Engineer: The target is the bacterial tRNA threonylcarbamoyladenosine biosynthesis protein TsaE: MEWTSNSPDETRFLGTQLLRDFPELKVICLYGSLGSGKTCFVKGIGEALGIEAGLIKSPTFTHLFEYQTKVRILYHFDFYRQEELGSFDWDWWNELLGRDNDLLVVEWADRIFSYLPENRLDVRFISGKNQERKLEFKFLP

The starting binder is a nanobody: QVQLQESGGGLVQAGGSLRLSCAASGSSISNDNAGWYRQAPGKQREFVAISSGGTAAYAGSVKGRFTISRDNAKNTVYLQMNSLEPEDTAVYYCNVFRRLEQYWGQGTQVTVSA

In silico complex, binder last:
Amino acid sequence: MEWTSNSPDETRFLGTQLLRDFPELKVICLYGSLGSGKTCFVKGIGEALGIEAGLIKSPTFTHLFEYQTKVRILYHFDFYRQEELGSFDWDWWNELLGRDNDLLVVEWADRIFSYLPENRLDVRFISGKNQERKLEFKFLP
Amino acid sequence: QVQLQESGGGLVQAGGSLRLSCAASGSSISNDNAGWYRQAPGKQREFVAISSGGTAAYAGSVKGRFTISRDNAKNTVYLQMNSLEPEDTAVYYCNVFRRLEQYWGQGTQVTVSA
Repeated sequence: MEWTSNSPDETRFLGTQLLRDFPELKVICLYGSLGSGKTCFVKGIGEALGIEAGLIKSPTFTHLFEYQTKVRILYHFDFYRQEELGSFDWDWWNELLGRDNDLLVVEWADRIFSYLPENRLDVRFISGKNQERKLEFKFLP
Repeated sequence: QVQLQESGGGLVQAGGSLRLSCAASGSSISNDNAGWYRQAPGKQREFVAISSGGTAAYAGSVKGRFTISRDNAKNTVYLQMNSLEPEDTAVYYCNVFRRLEQYWGQGTQVTVSA
């Protein structure tokens, strides 16, 4: 499935609607170049969970931000920086995948493809002209 | 399946106001993002406003002049347009995004004379 967004606000509200429509989602994987709208989309997901959009920032340098809500913990991963993957705790990652009602959102998910669960949503961001963004959605399996 | 019907367009002088309505039928839209887009002749459709739960966002060109709102009991989305300018002349479309599908109305013409 494919959608075109022409503004950051549209991209953010696509994220809000996605989680309202599919509250059972456990793992959302985001693919796209720097500045393609991935973090903006995560802000929308966070808003659906009651997290103020201004609190959600790219974890490019920290790899992870956790956001506690009343019902779920949002784990916002960013694997842009490959040089630190060797020290990453993959046992803990697998433990998170086994927990109920946590939501994992993974930017630069292609960098960790072999660690991704089979049951996930893939969202591919393709930058267009100006503020145009093309989003492709694929539910897996 | 949801159907959308816009109304409230017309001719207005610059500086004037209009209120657009988008009536939804077929199912409730209370849990959906709903928005307004517009298309001037010879131009691409552009974002105007979107409502998501209790929050809203606006295109920069209309911020401070336009207000989106909802009446869930009437299954209706509104666009209050104040301080209208000739550049606001366009066909205005209501939009609902649900389960990765977009639903559009047929549009209502807004014409702002100098």

Where does it sit?

Analyst: It covers the target's helical stretch from Asp9 to Asp21, plus nearby Met1, Trp3, Phe22, Phe137 and Phe139. Numbering runs sequentially along each chain, without an antibody scheme. All structures and binding effects here are computed predictions, not laboratory measurements.

Engineer: The first mutant combines S52Y and L100M. What happens?

Analyst: In the binder, CDR2's Ser52 touches target Phe13 and hydrogen-bonds to Arg20, while CDR3's Leu100 nestles among target Met1, Phe22, Phe137 and Phe139. Predicted binding is weaker, so the starting design stays. The mutant has no reliable placement, and either change could be responsible.

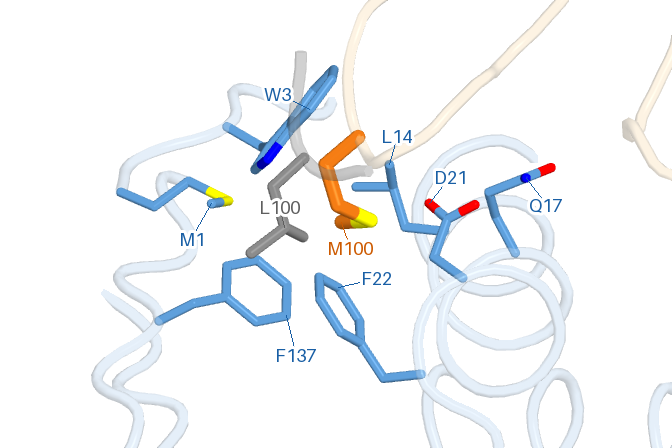
L100M is shown near target residues including Met1, Phe22 and Phe137, with the old side chain gray, the new one orange and the target's residues blue. Dashes in these pictures mark polar contacts in a single prediction; the text counts only contacts that most of the models share.

Engineer: What about F97L, in CDR3?

Analyst: Phe97 lies against target Trp3, Leu14 and Gln17. With leucine, predicted binding is stronger, making this the best design so far. Leu97 keeps the Trp3 and Gln17 contacts, and binder Leu100 now reaches target Leu18. A smaller side chain may let the loop settle more comfortably.

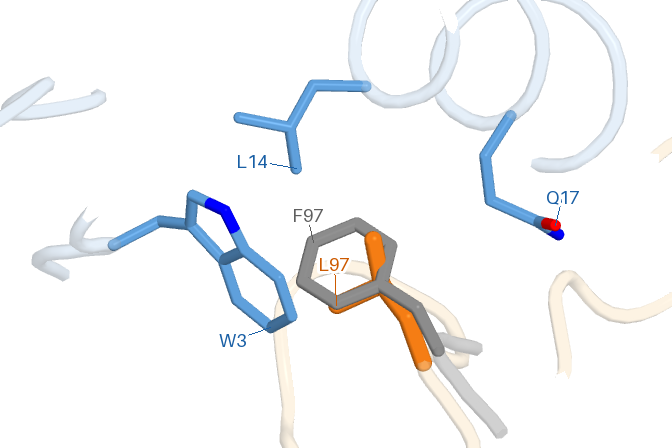
F97L is shown beside target Trp3, Leu14 and Gln17.

Engineer: Building on that, N95H with R99T?

Analyst: Both are in CDR3. Asn95 grazes target Trp3, while Arg99 rests against target Asp21 and Phe22 and makes backbone-mediated hydrogen bonds with Asp21. Predicted binding is far weaker, and both changes are dropped. No dependable pose emerges. Losing a positive charge beside Asp21 is a plausible cause, though the histidine could contribute.

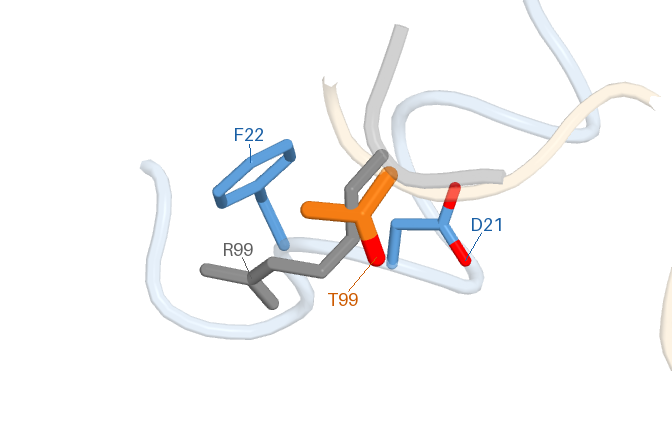
R99T is shown with target Asp21 and Phe22.

Engineer: And N31I with T55S?

Analyst: The backbone of Asn31, in CDR1, hydrogen-bonds to target Gln17, and Thr55, in CDR2, just brushes target Phe13. This pair is discarded, as predicted binding is much weaker. The docking is uncertain, and the old contacts do not explain so large a loss.

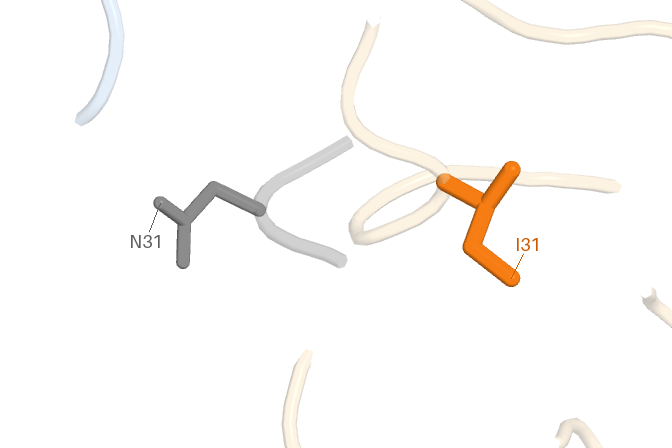
N31I is laid onto the earlier design's pose, with no target residue close enough to draw.

Engineer: How do N33L and T55A fare?

Analyst: Asn33, in CDR1, hydrogen-bonds to target Arg20, the Phe13 backbone and, through its own backbone, Gln17. Thr55 hardly reaches target Phe13. Predicted binding is stronger, and both changes carry forward. Leu33 lies against Phe13 and Gln17, keeping the backbone bond to Gln17, and Ala55 meets Phe13, although binder Leu97 loses its Gln17 contact. Better nonpolar cover of the Phe13 ring may explain the gain.

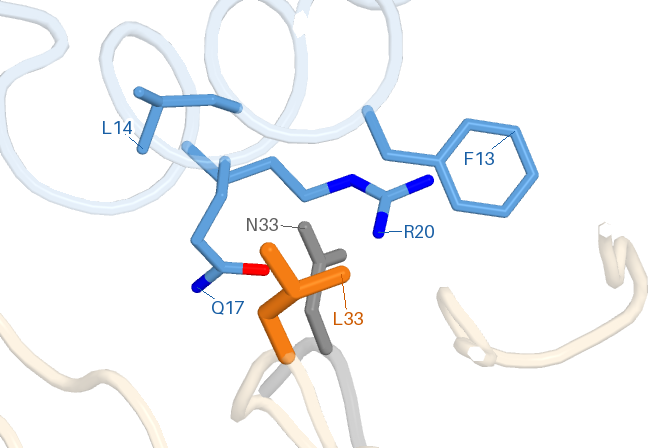
N33L is shown among target Phe13, Leu14, Gln17 and Arg20.

Engineer: What do L33W and A56I do?

Analyst: Leu33 contacts target Phe13 and Gln17, while CDR2's Ala56 skims Phe13. The mutant's predicted binding is weaker, so neither is kept. Trp33 adds contacts with target Trp3, Glu10 and Leu14, binder Ser52 gains a hydrogen bond to target Gln17, and Ile56 stays peripheral. More contact need not mean a better fit: the indole may crowd the site, though its effect is not isolated.

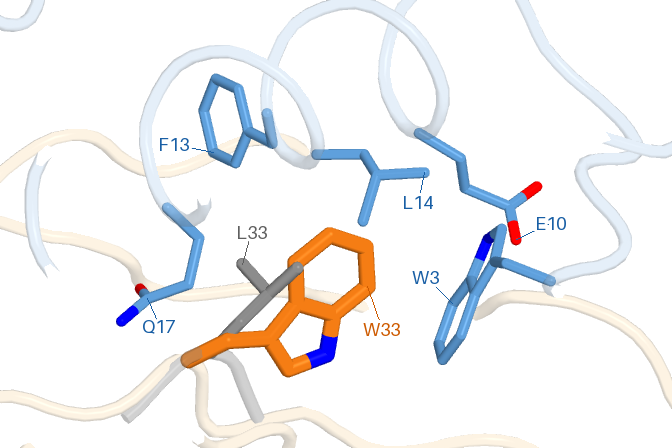
L33W is shown with target Trp3, Glu10, Phe13, Leu14 and Gln17.

Engineer: And the reversal L33N alone?

Analyst: It removes the leucine lying against target Phe13 and Gln17 but retains binder Ala55. Predicted binding comes out weaker, so Leu33 stays. Asn33 regains its hydrogen bond to the Phe13 backbone, and binder Asn31 and Leu97 pick up target Arg20 and Gln17, respectively. Leucine itself therefore helps, probably because it covers Phe13 without burying a polar amide.

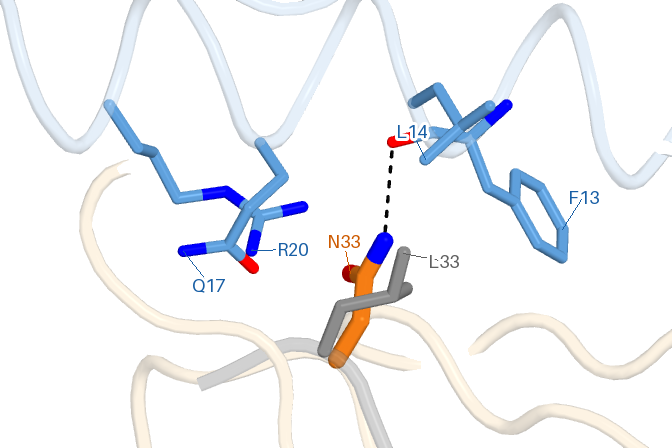
L33N is shown near target Phe13, Leu14, Gln17 and Arg20.

Engineer: What does R99W do?

Analyst: Arg99 engages target Asp21 and Phe22. Tryptophan makes predicted binding weaker and is not adopted. It keeps the same contacts and backbone-mediated bonds, so those cannot explain the difference. Arginine's attraction to the negative Asp21 might.

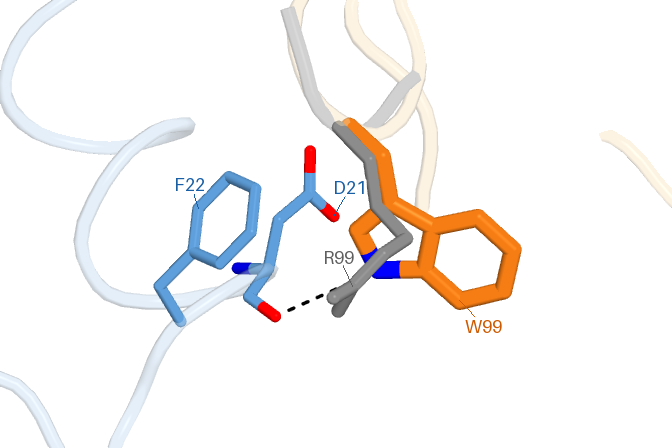
R99W is shown beside target Asp21 and Phe22.

Engineer: Suppose S52R comes with R99T?

Analyst: Ser52 currently touches target Phe13, and Arg99 holds target Asp21 and Phe22. Predicted binding is far weaker, leaving the best design so far unchanged. There is no trustworthy pose. Both mutants containing R99T fare badly, but an arginine at 52 might also repel target Arg20.

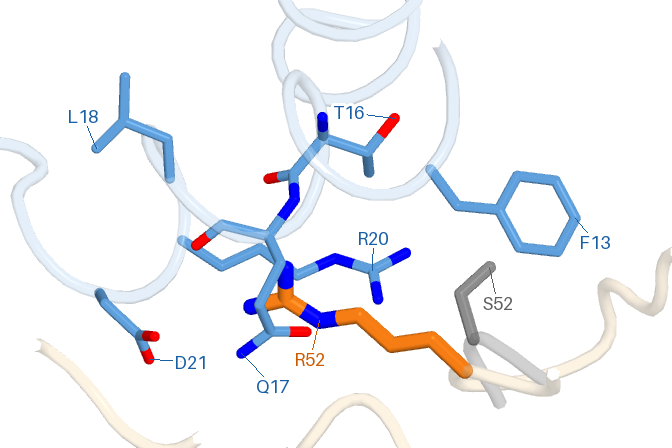
S52R is laid onto the earlier design's pose, near target Phe13, Thr16, Gln17 and Arg20.

Engineer: How about A34V with S52N?

Analyst: Ala34, in CDR1, has no consistent contact with the target, and Ser52 leans on target Phe13. Together the changes give stronger predicted binding, and both are kept. Asn52 still meets Phe13 and adds a backbone hydrogen bond to target Arg20. That bond may be the reason, although Val34, which still lacks steady contact, could help shape the binder.

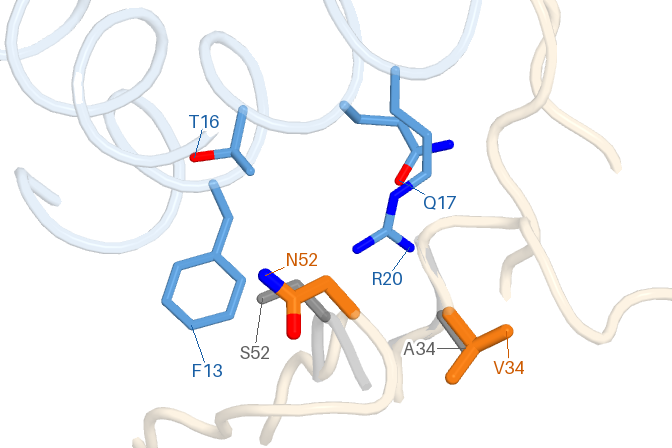
S52N and A34V are shown with target Phe13, Thr16, Gln17 and Arg20.

Engineer: And S51E with L97T?

Analyst: Ser51, in CDR2, grazes target Phe13, and Leu97 now sits against target Trp3 and Leu14. Predicted binding is stronger, so this becomes the best design so far. Thr97 both touches Trp3 and hydrogen-bonds to it, while Glu51 remains marginal. A small hydroxyl-bearing side chain seems to suit the indole, but the pair shares the credit.

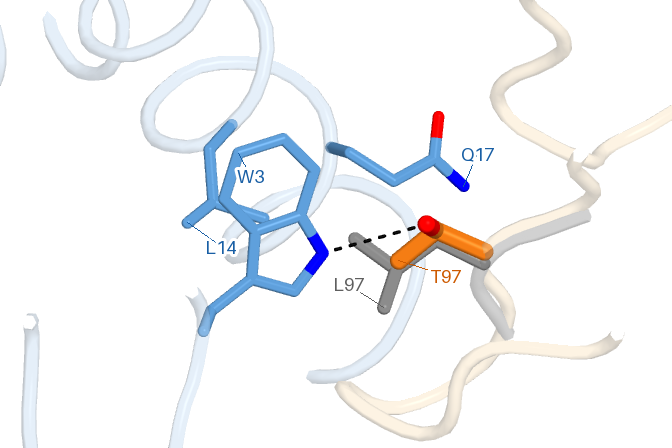
L97T is shown beside target Trp3, Leu14 and Gln17.

Engineer: What comes of N52A with R99S?

Analyst: Asn52 contacts target Phe13 and Arg20, and Arg99 contacts target Asp21 and Phe22. Much weaker predicted binding rules out this pair. Ala52 only skims the helix, without the Arg20 bond. Ser99 keeps Phe22 and its own backbone's bond to Asp21 but loses the rest of that grip. Binder Glu101 newly touches target Met1, which apparently cannot offset loosening both sites.

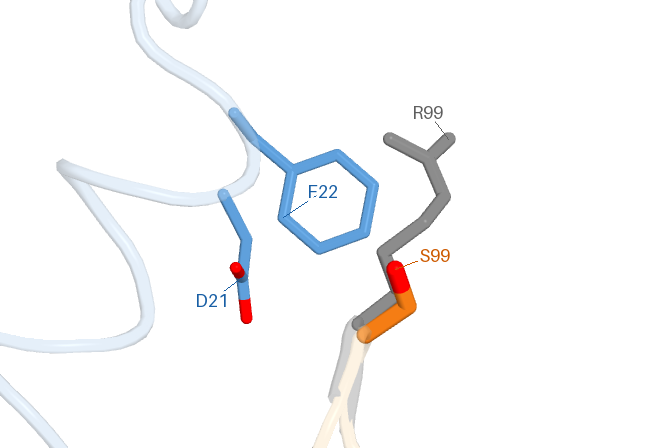
R99S is shown with target Asp21 and Phe22.

Engineer: What about A56R with T97A?

Analyst: Ala56 brushes target Phe13, and Thr97 hydrogen-bonds to target Trp3. Here predicted binding is weaker, and neither change stays. Arg56 remains peripheral, while Ala97 touches Trp3 without the bond. Binder Leu33 also reaches Trp3, and binder Asn52 trades its bond to target Arg20 for one to Gln17. The missing hydroxyl is a likely contributor.

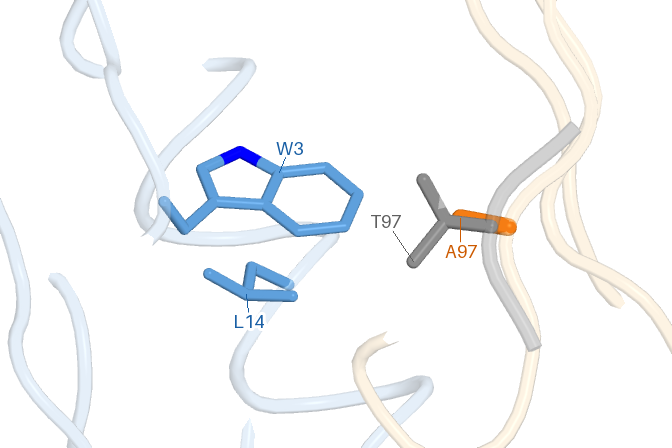
T97A is shown near target Trp3 and Leu14.

Engineer: And N31I with R98Q?

Analyst: Asn31 bonds through its backbone to target Gln17, and CDR3's Arg98 just reaches target Asp21. The pair yields weaker predicted binding and is set aside. Ile31 makes backbone bonds to both Gln17 and target Arg20, while Gln98 has no lasting contact. Less positive charge near Asp21 may matter, but N31I also appears in an earlier losing pair.

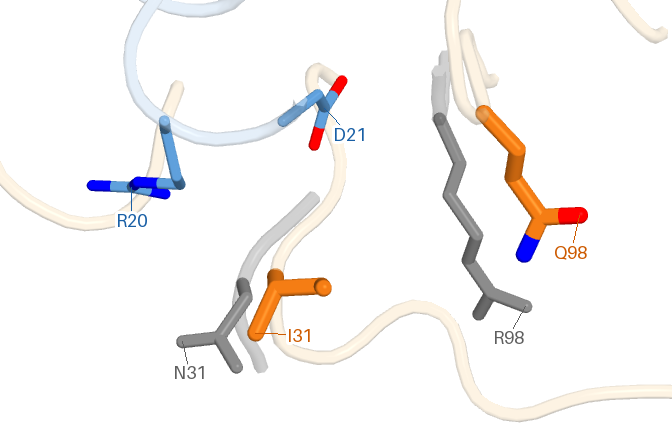
N31I and R98Q are shown with target Arg20 and Asp21.

Engineer: How does L33E with R99F fare?

Analyst: Leu33 covers target Phe13 and Gln17, and Arg99 meets target Asp21 and Phe22. Predicted binding is far weaker, so both old residues remain. With no reliable pose, I can only infer that a carboxylate suits the nonpolar patch poorly and that losing arginine compounds the problem.

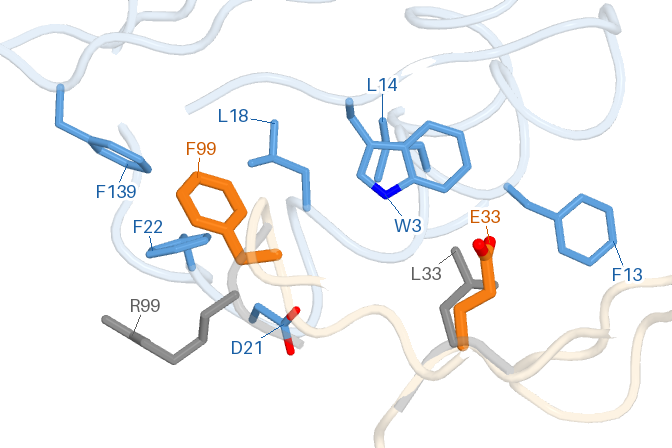
L33E and R99F are laid onto the earlier design's pose, near target residues including Phe13, Leu14, Asp21 and Phe22.

Engineer: What does T97I do alone?

Analyst: Thr97 rests against target Trp3 and hydrogen-bonds to it. Isoleucine leaves predicted binding far weaker, so threonine stays. Ile97 touches Trp3 without the bond, and binder Ile50 loses contact with target Glu10. Since leucine is tolerated earlier without a hydroxyl, isoleucine's shape, bulky and branched near the backbone, probably adds to the cost.

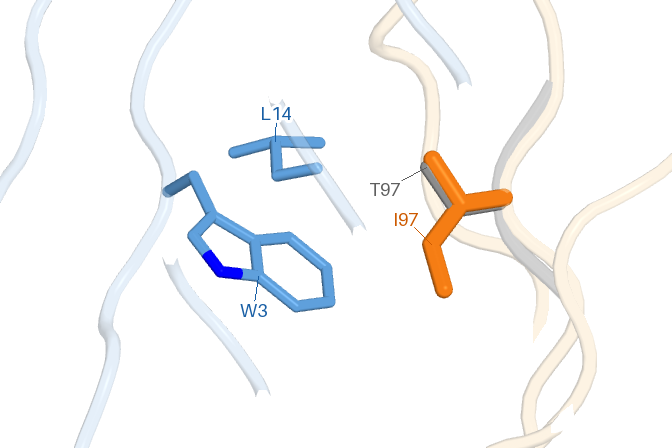
T97I is shown beside target Trp3 and Leu14.

Engineer: And L33F with N52D?

Analyst: Leu33 lies on target Phe13 and Gln17, and Asn52 on target Phe13 and Arg20. Predicted binding is much weaker, and the pair is dropped. The mutant cannot be placed with confidence. Aspartate might be expected to attract Arg20, but crowding by phenylalanine or burial of the new charge could outweigh that.

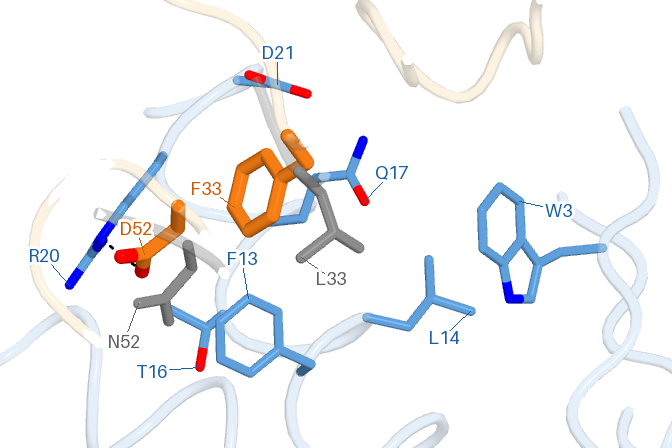
L33F and N52D are laid onto the earlier design's pose, near target residues including Phe13, Gln17 and Arg20.

Engineer: Which design is best overall?

Analyst: The one carrying N33L, A34V, S51E, S52N, T55A and F97T, the last reached by way of leucine: QVQLQESGGGLVQAGGSLRLSCAASGSSISNDLVGWYRQAPGKQREFVAIENGGAAAYAGSVKGRFTISRDNAKNTVYLQMNSLEPEDTAVYYCNVTRRLEQYWGQGTQVTVSA

Its predicted binding is far stronger than the starting design's, and its interface is modelled with confidence.

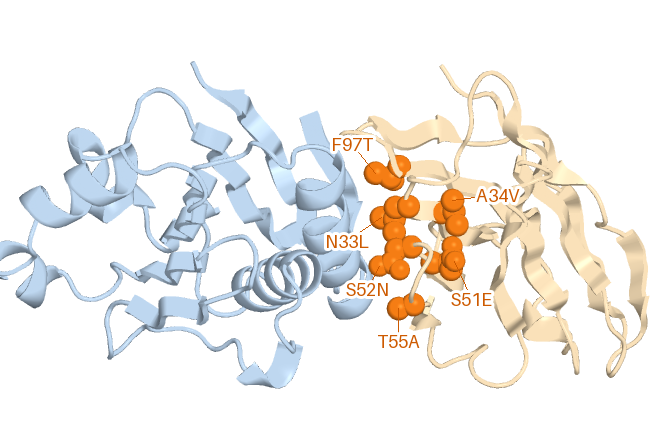
The final complex shows the target in pale blue and the binder in pale orange, with side chains that differ from the start as orange spheres.

Engineer: So what does this target want from a binder?

Analyst: The predictions favor modestly sized nonpolar side chains around target Phe13, supplied by binder Leu33, Ile50, Ala55 and Ala57. Beside them they favor a neutral Asn52 against target Arg20, although its benefit is seen only together with Val34. At binder position 97, they prefer a small side chain that hydrogen-bonds to target Trp3, and at 99, arginine beside target Asp21 and Phe22.

Binder Leu100 fills the target's hydrophobic patch of Met1, Leu18, Phe22, Phe137 and Phe139. Binder Tyr37 and Phe47 meet target Glu10, and binder Gln102 meets target Trp3, but no mutant varies those three.

The predictions argue against replacing Arg99, against asparagine at 33 and against isoleucine at 97. Less certainly, because the changes come in pairs, they disfavor aromatic or acidic residues at 33, bulky or charged ones at 52, and isoleucine at 31. Fit and matching chemistry appear to count for more than extra contacts.